Side-chain swaps in a nanobody modelled against a YjjG-family nucleotidase

A glutamine at the end of a helix lay at the centre of the site examined on the target, a bacterial noncanonical pyrimidine nucleotidase of the YjjG family. Nothing was tested at the bench, and all structures and effects on binding were computed.

Target sequence: MPYQWLLFDADGTLFDYDAAEASALREAFRLERLSFSTEIEAAYRQINARVWQAFENGQISSQELRVERFRQLFQQFNLNEDAQIFSRLYLGFLGQSSQLLDGAEELIFGLRGQGYRLAIITNGLSDVQRPRLAASSISGCFEGLFISEELPAAKPHPAFFDAVFQQIGQPQKSSVLVIGDSLSSDIRGGQAYQLDTCWYHPNGGAPLPDDLQPTYTITRLEELLDILQSQ

Starting nanobody (VHH): EVQLVESGGGLVQPGGSLTLSCAASGFTFSEAAMAWYRQAPGKKRELVAGIDSDDFIYYADSVKGRFTISRDNAKNSVYLQMNSLRAEDTAVYYCAARVFGSSLGRPIQYWGQGTLVTVSS

Backbone model:
């Protein structure tokens, strides 16, 4: 296939964010001697989704995001805790979680063994993403880790991709593929930047917005190896 | 003109060994990523092993511990040592090269014609 660079999203594409989130939340509650429940977990997932959407829309900063989700959670459950302190504990546990999604390790090793150049592009937080990648079995396969918090903009904004391209030497756009699970950041950002895109949606069935046309769509990560060798 | 010529295939009993060779020409071999693929009848072609220009090596789980890929840049050749062969290893084996004409542009993938390996008692 014609690609030289493969740009991977991290959470929900290579790393099991749901498992990491659940574990980190439970452990932080345990250390603060707070009762943890399925109601708290469900509420957190809803709050966190809304706060991340606000961040992607430019409505809050990543620094505000870190604390605001816990301020809202504690208010909802009448917990009298310091959201800033809790946030630091939670992020510490989250950064220690390096569990990969099924097929991610085989995919990354296979691509590296075929000479593809690999980078991670993420809207996640630096103090989570850097230690998590470093602890993973795939850390040595990536030539770059591009985190929106350390760049002028976040996905899907073109300034994010401008910064990535400056660092990777301005390859031809036709030789770059973006792989991710987020339609609003990965697929929209890649398409708007005139890159080929691969939408990873393991749960299937979601309708595409009329203005998005991923170049490839997969439900299992190993499918990407098959797609690239057939090209 | 790029050429990849596989050799070393044949009939072998289960538990036996074979060495496949791929002689390459028409490109800068030391800068290419080399791989072995296989295709059994009625199956999709699958990646078996790869070795990039920095000698990073990948093996499919089905062959890990039994197969060894290596390259000799002086001879423009890549090898696949296949040990402890099983019936399910029966396939046509293809040499492949990913050739980088420019560090910024599109690479090209080339395929050999294949060599048949049959594992049968």
């Amino acid at each position: 296939m014609p690609y030289q660079w493969l740009l991977f999203d991290a959470d929900g594409t290579l790393f099991d964010y749901d498992a990491a989130e659940a574990s980190a939340l439970r452990e932080a509650f345990r250390l603060e001697r707070l009762s943890f429940s399925t109601e708290i977990e469900a509420a957190y997932r809803q709050i966190n989704a809304r706060v991340w959407q606000a961040f992607e829309n430019g409505q809050i900063s990543s620094q505000e995001l870190r604390v605001e989700r816990f301020r809202q959670l504690f208010q909802q459950f009448n917990l009298n805790e310091d959201a800033q302190i809790f946030s630091r504990l939670y992020l510490g546990f989250l950064g220690q979680s390096s569990q990969l999604l099924d097929g991610a390790e085989e995919l990354i090793f296979g691509l590296r063994g075929q000479g593809y150049r690999l980078a991670i592009i993420t809207n996640g937080l630096s103090d989570v993403q850097r230690p998590r990648l470093a602890a993973s079995s795939i850390s040595g396969c990536f030539e770059g880790l591009f985190i929106s918090e350390e760049l002028p903009a976040a996905k899907p904004h073109p300034a994010f991709f401008d910064a990535v391209f400056q660092q990777i030497g301005q390859p031809q756009k036709s030789s770059v593929l973006v792989i991710g699970d987020s339609l609003s950041s990965d697929i929209r950002g890649g398409q708007a930047y005139q890159l080929d895109t691969c939408w990873y949606h393991p749960n299937g069935g979601a309708p595409l917005p009329d203005d998005l046309q991923p170049t490839y769509t997969i439900t299992r990560l190993e499918e990407l190896l098959d797609i690239l060798q057939s090209q | 003109e790029v050429q990849l010529v596989e050799s070393g295939g044949g009939l072998v009993q289960p538990g036996g060994s074979l060495t496949l060779s791929c002689a390459a020409s028409g490109f800068t071999f030391s800068e290419a990523a080399m791989a072995w693929y296989r295709q059994a009848p009625g199956k999709k072609r699958e990646l078996v092993a790869g070795i990039d220009s920095d000698d990073f090596i990948y093996y499919a789980d089905s062959v890990k511990g039994r197969f060894t890929i290596s390259r000799d840049n002086a001879k423009n050749s890549v090898y696949l040592q296949m040990n402890s062969l099983r019936a399910e290893d029966t396939a046509v084996y293809y040499c492949a090269a990913r050739v980088f004409g420019s560090s910024l542009g599109r690479p090209i993938q080339y395929w050999g014609q294949g060599t048949l390996v049959t594992v049968s008692s």

Residues were numbered sequentially along each chain, without an antibody scheme. In the starting design, that glutamine, target Gln114, was surrounded by binder Ala33, Tyr37, Leu47 and Arg98. The binder's CDR2 loop lay along the same helix, while CDR3 reached the target's N-terminus and the loop around Ser174. Each mutant was made from, and compared with, the best design so far, called the reference.

The mutant p.Ala33Thr + p.Arg106Asp had far lower predicted affinity than the start. Binder Ala33, in CDR1, had rested against target Gln114, while Arg106, in CDR3, had lain against target Pro2, Ser174 and Ser175 and hydrogen-bonded to Ser174. The mutant could not be placed reliably. Threonine may have crowded the glutamine, or aspartate may have lacked arginine's reach.

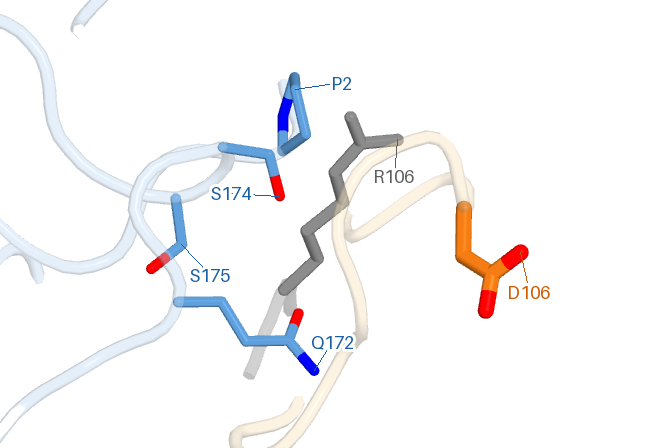
Binder p.Arg106Asp overlaid on the reference pose, with the old side chain gray, the new one orange, and target Pro2, Gln172, Ser174 and Ser175 blue. Only one of the repeated predictions is pictured each time, with dashes for its possible hydrogen bonds; the description keeps to bonds found in a majority of the models.

With p.Gly50His + p.Ser102Tyr, the modelled interaction became much weaker. Binder Gly50, in CDR2, had only grazed target Gly113, and the backbone of Ser102, in CDR3, had hydrogen-bonded to target Gln4. Both swaps added a bulky ring, so crowding was plausible, but no dependable complex emerged to show it.

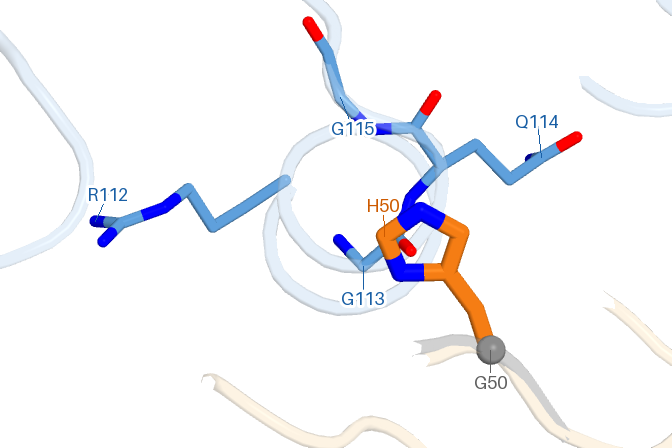
Binder p.Gly50His overlaid on the reference pose, near target Arg112, Gly113, Gln114 and Gly115.

The single swap p.Phe56Glu lowered predicted affinity sharply. The ring of binder Phe56, in CDR2, had covered target Phe109, Arg112, Gly113 and Cys141, and without it the binding geometry was uncertain. A carboxylate probably suited this largely nonpolar patch poorly, despite the nearby arginine.

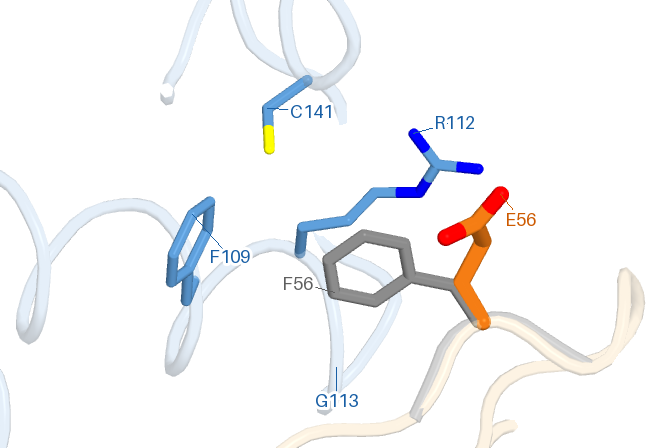
Binder p.Phe56Glu overlaid on the reference pose, with target Phe109, Arg112, Gly113 and Cys141.

Combining p.Met34Gly + p.Tyr58Trp greatly weakened the modelled interaction. Binder Met34, in CDR1, had made only marginal contact with target Gly113. Binder Tyr58, in CDR2, had hydrogen-bonded to target Glu106 and leaned on Glu106, Phe109 and Gly110. The mutant had no trustworthy placement. Tryptophan lacks the tyrosine hydroxyl, and glycine may have loosened the nanobody core, where this methionine usually points.

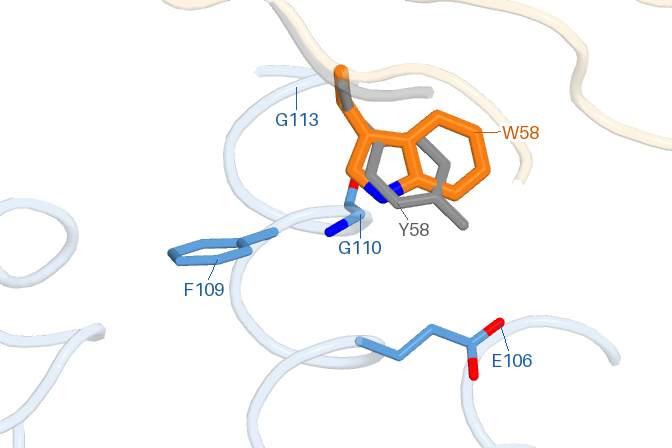
Binder p.Tyr58Trp beside target Glu106, Phe109, Gly110 and Gly113.

Predicted affinity was far lower for p.Met34Thr + p.Arg98Val. Binder Arg98, in CDR3, had hydrogen-bonded to the backbone of target Tyr3 and Gln114 and to Tyr116, and had also packed against the latter two. Valine's side chain can make no such bonds, which could explain why the model found no convincing complex, although the swap at Met34 may have contributed.

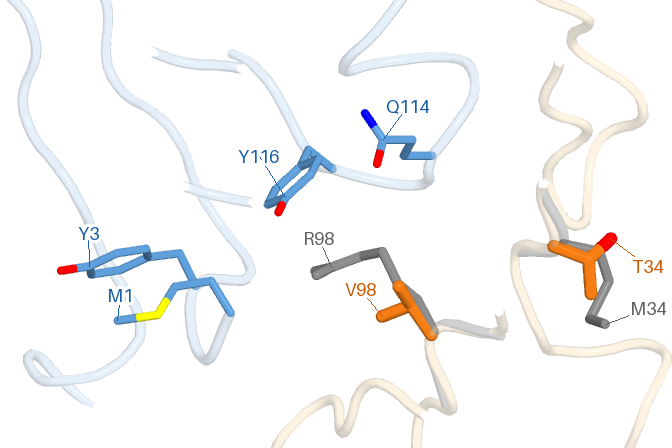
Binder p.Met34Thr + p.Arg98Val overlaid on the reference pose, with target Met1, Tyr3, Gln114 and Tyr116.

On its own, p.Arg98Gly made the modelled interaction much weaker. Removing the side chain that had bridged target Tyr3, Gln114 and Tyr116 was enough to leave the pose unresolved. Glycine may also have made the base of CDR3 more flexible.

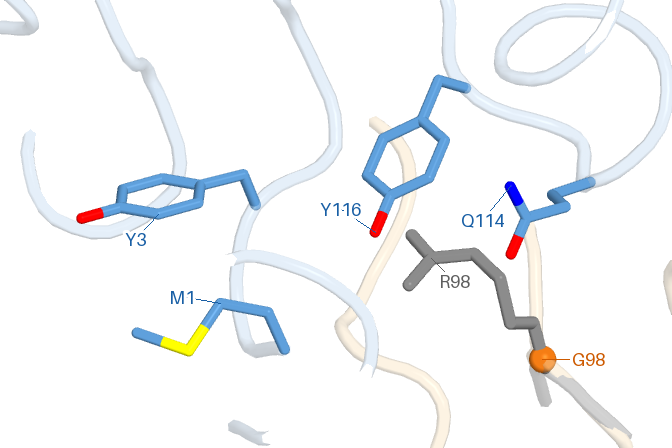
Binder p.Arg98Gly overlaid on the reference pose, with target Met1, Tyr3, Gln114 and Tyr116.

The pair p.Ala33Tyr + p.Arg98Gln gave a large drop in predicted affinity. Both original binder residues had touched target Gln114, and neither replacement could be located with confidence. Glutamine can donate hydrogen bonds but is shorter than arginine and uncharged, while tyrosine may have overfilled the alanine's space. Their effects could not be separated.

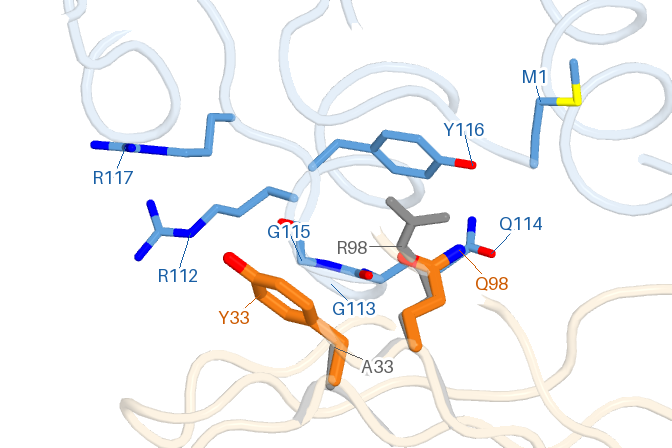
Binder p.Ala33Tyr + p.Arg98Gln overlaid on the reference pose, with target Met1 and Arg112 through Arg117.

When p.Tyr58Trp was made alone, predicted affinity was lower. The tyrosine's hydrogen bond to target Glu106 and its fit against the helix gave way to an uncertain pose, suggesting that a larger aromatic ring was no substitute. The loss was smaller than when p.Met34Gly accompanied it, so that swap had probably carried a cost of its own.

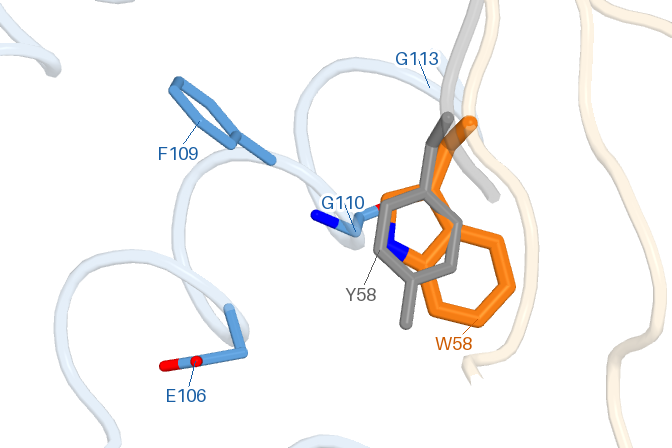
Binder p.Tyr58Trp with target Glu106, Phe109, Gly110 and Gly113.

With p.Asp52Ala + p.Gln109Asn, the modelled interaction became much stronger, and this mutant became the reference. Binder position 52, in CDR2, exchanged a salt bridge to target Arg112 for a hydrogen bond between its backbone and that of Gly113. In CDR3, Asn109 brushed target Pro2, Leu228 and Gln231, where glutamine had made no lasting contact. Binder Arg106 shifted its packing from target Pro2 to Met1, and binder Phe100 left target Gly115. The small alanine may have let CDR2 settle against the helix, but neither swap was tested alone.

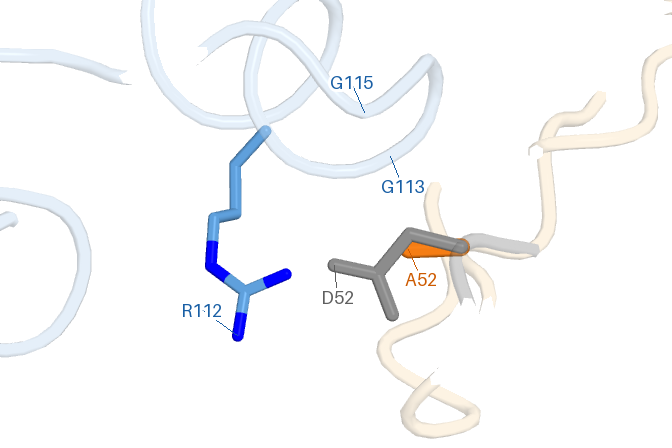
Binder p.Asp52Ala beside target Arg112, Gly113 and Gly115.

The swap p.Asp55Gly left predicted affinity about the same and was not kept. Neither residue at this CDR2 position engaged the target consistently, which fitted the neutral result. Elsewhere, binder Arg106 moved its packing back from target Met1 to Pro2.

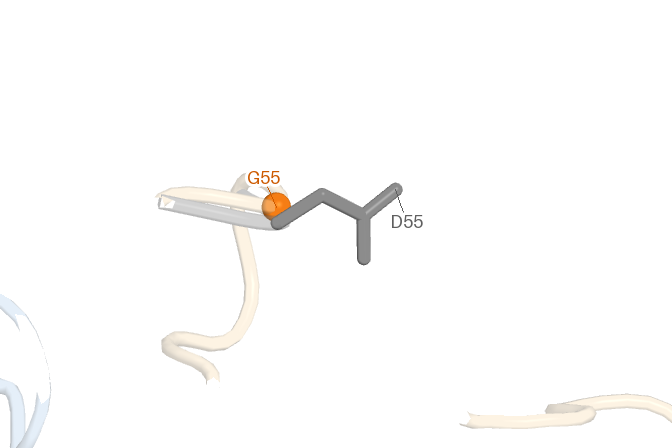
Binder p.Asp55Gly, with no target residue close enough to draw.

A weaker modelled interaction followed from p.Arg98Asn + p.Leu104Thr. Binder Asn98 retained the hydrogen bond to the target Gln114 backbone but lost both the bond to and the packing against Tyr116. In CDR3, Leu104 had touched target Pro171 and paired its backbone with that of Gln172, whereas threonine held no persistent contact. Binder Ser103 and Arg106 also let go of target Gln4 and Met1, respectively. New packing of binder Phe100 against target Gln4 and Gly115 apparently did not compensate.

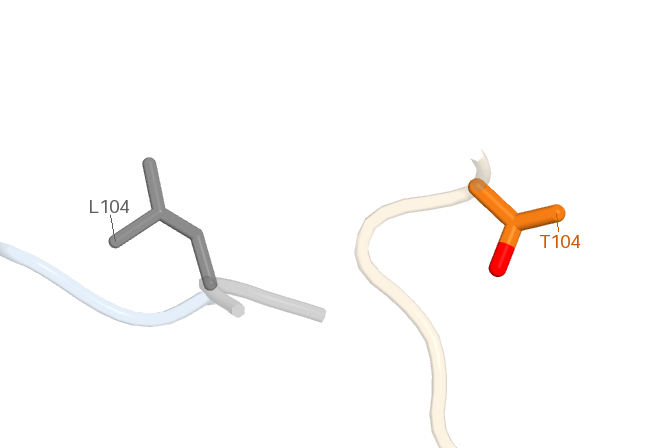
Binder p.Leu104Thr, with the reference overlaid on the new pose and no target residue close enough to draw.

Predicted affinity was far higher for p.Gly101Asp, which was carried forward into the new reference. Neither glycine nor aspartate at this CDR3 position made a stable target contact. Binder Arg98 gained packing against target Gly115, Phe100 met target Gln4, and Leu104 gained a backbone hydrogen bond to target Gln172. Hydrogen bonds from Arg98 to target Gln114 and Tyr116, and from binder Ser103 to target Gln4, were lost. These exchanges did not clearly explain the gain, though replacing a flexible glycine may have steadied the loop.

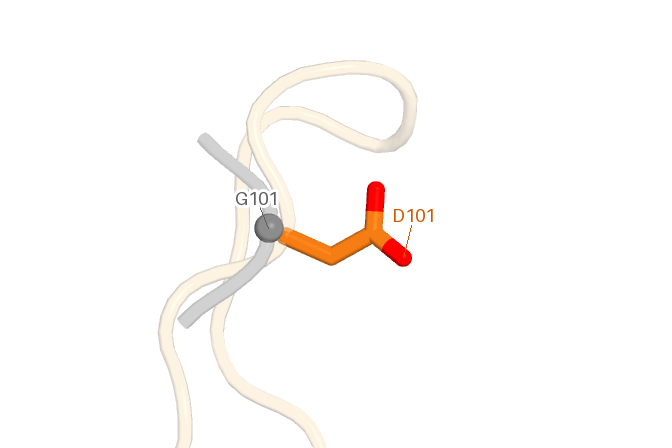
Binder p.Gly101Asp, with no target residue within drawing distance.

The mutant p.Leu104Asp + p.Ile108Val showed a much weaker modelled interaction. Binder Asp104 only skimmed target Gln4 and Gln172, without leucine's backbone hydrogen bond, and Val108, also in CDR3, lost isoleucine's faint contact with target Met1 and Pro2. Binder Arg98 returned to bonding with target Gln114 and Tyr116 at the expense of Tyr3 and Gly115, and binder Arg106 lost its bond to the target Pro2 backbone. The added charge may have displaced the loop, although the valine could have shared responsibility.

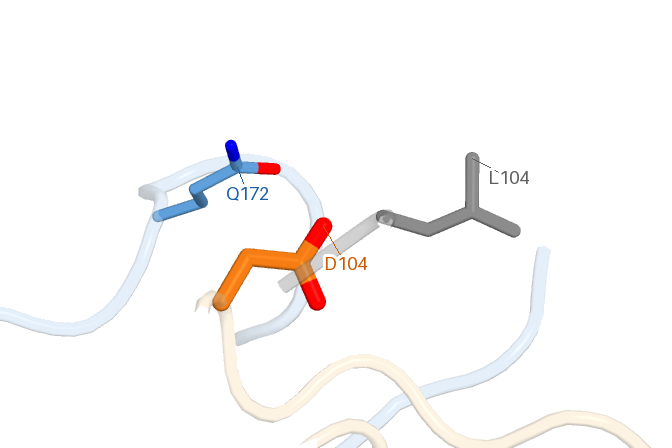
Binder p.Leu104Asp near target Gln172, with the reference overlaid on the new pose.

Predicted affinity was essentially unchanged by p.Leu104Ile, so leucine stayed. Isoleucine preserved the backbone hydrogen bond to target Gln172, suggesting that either hydrophobic side chain could support this part of CDR3.

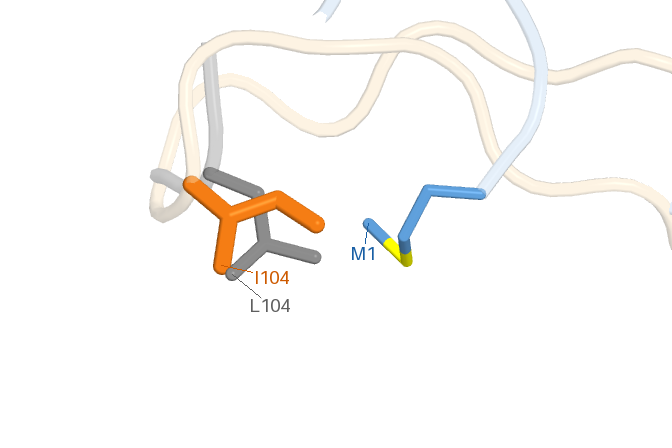
Binder p.Leu104Ile with target Met1.

Introducing p.Phe56Gln weakened the modelled interaction substantially. Glutamine made only glancing contact with target Phe109, Arg112 and Gly113, and the phenylalanine's contact with Cys141 disappeared. Because a neutral polar residue had now fared poorly, as glutamate had, loss of the ring's broad nonpolar surface was a likelier cause than charge alone.

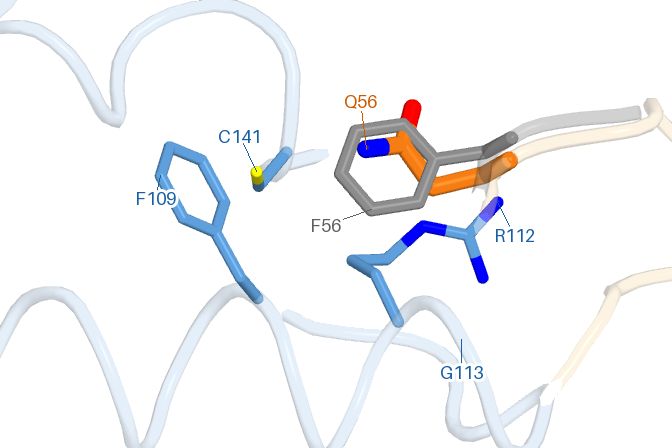
Binder p.Phe56Gln with target Phe109, Arg112, Gly113 and Cys141.

For p.Arg98Thr, predicted affinity fell steeply. In the reference, binder Arg98 had hydrogen-bonded to the target Tyr3 backbone and rested against Gly115 and Tyr116. The mutant yielded no reliable arrangement, probably because threonine, like the other replacements here, was too short to span these target segments.

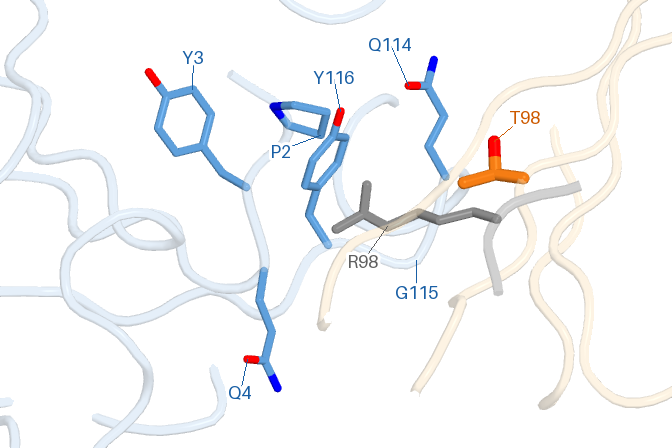
Binder p.Arg98Thr with target Pro2, Tyr3, Gln4, Gln114, Gly115 and Tyr116.

The modelled interaction was far weaker with p.Gly50Asn + p.Arg106Ser. Binder Asn50 touched more of the target than glycine had, bonding to the Gly110 backbone and pressing on Gly113. Binder Ser106 merely lay against target Pro2, giving up arginine's hydrogen bonds to Pro2 and Ser174 and its packing against Met1 and Ser175. Binder Ala52 gained packing against target Gly113, and Arg98 regained its bond to the target Gln114 backbone. However, binder Lys44, Leu47 and Ile51 lost their respective contacts with target Asp226, Gln114 and Gly113. Asparagine may have wedged CDR2 out of position, but its effect could not be separated from the loss of arginine.

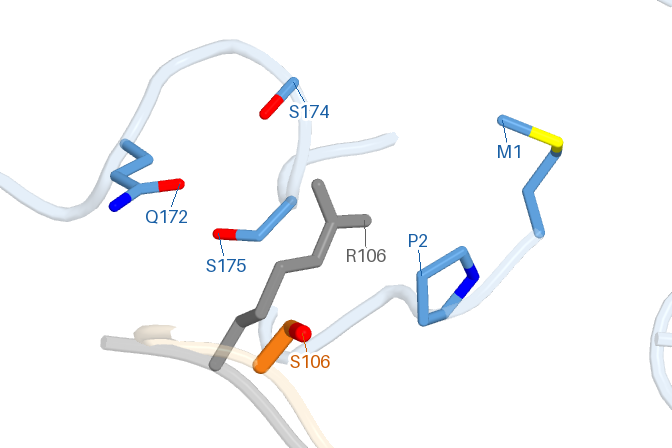
Binder p.Arg106Ser with target Met1, Pro2, Gln172, Ser174 and Ser175.

The highest-ranked design in the series carried p.Asp52Ala + p.Gly101Asp + p.Gln109Asn. Its predicted affinity was far higher than that of the start, and its interface was modelled with confidence.

Final sequence: EVQLVESGGGLVQPGGSLTLSCAASGFTFSEAAMAWYRQAPGKKRELVAGIASDDFIYYADSVKGRFTISRDNAKNSVYLQMNSLRAEDTAVYYCAARVFDSSLGRPINYWGQGTLVTVSS

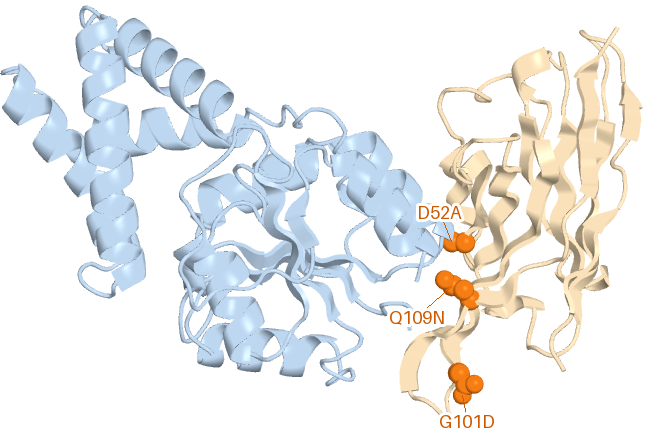
The whole final complex, with the target pale blue, the binder pale orange and the side chains that differ from the start as orange spheres.

Overall, the predictions favored a binder that covered the target helix with aromatic side chains: phenylalanine at 56 for the patch around target Phe109 and Cys141, and tyrosine at 58 for packing and a hydrogen bond to target Glu106. The backbones of binder Ile51 and Ala52 bonded to target Gly113, while binder Ala33, Tyr37 and Leu47 enclosed target Gln114. Salt bridges joined binder Asp54 and Lys44 to target Arg112 and Asp226, respectively, although neither was tested directly.

In CDR3, the predictions favored a long arginine at 98 to span target Tyr3 and Tyr116, aspartate over glycine at 101, and leucine or isoleucine at 104. On the less certain evidence of paired swaps, they also favored alanine at 52 with asparagine at 109, methionine at 34, and arginine at 106 to reach the target's N-terminus and Ser174. The same kind of evidence argued against larger residues at 33 and 50 and polar ones at 104. The changes they most clearly disfavored were a polar side chain at 56, a shorter one at 98 and, to a lesser degree, tryptophan at 58.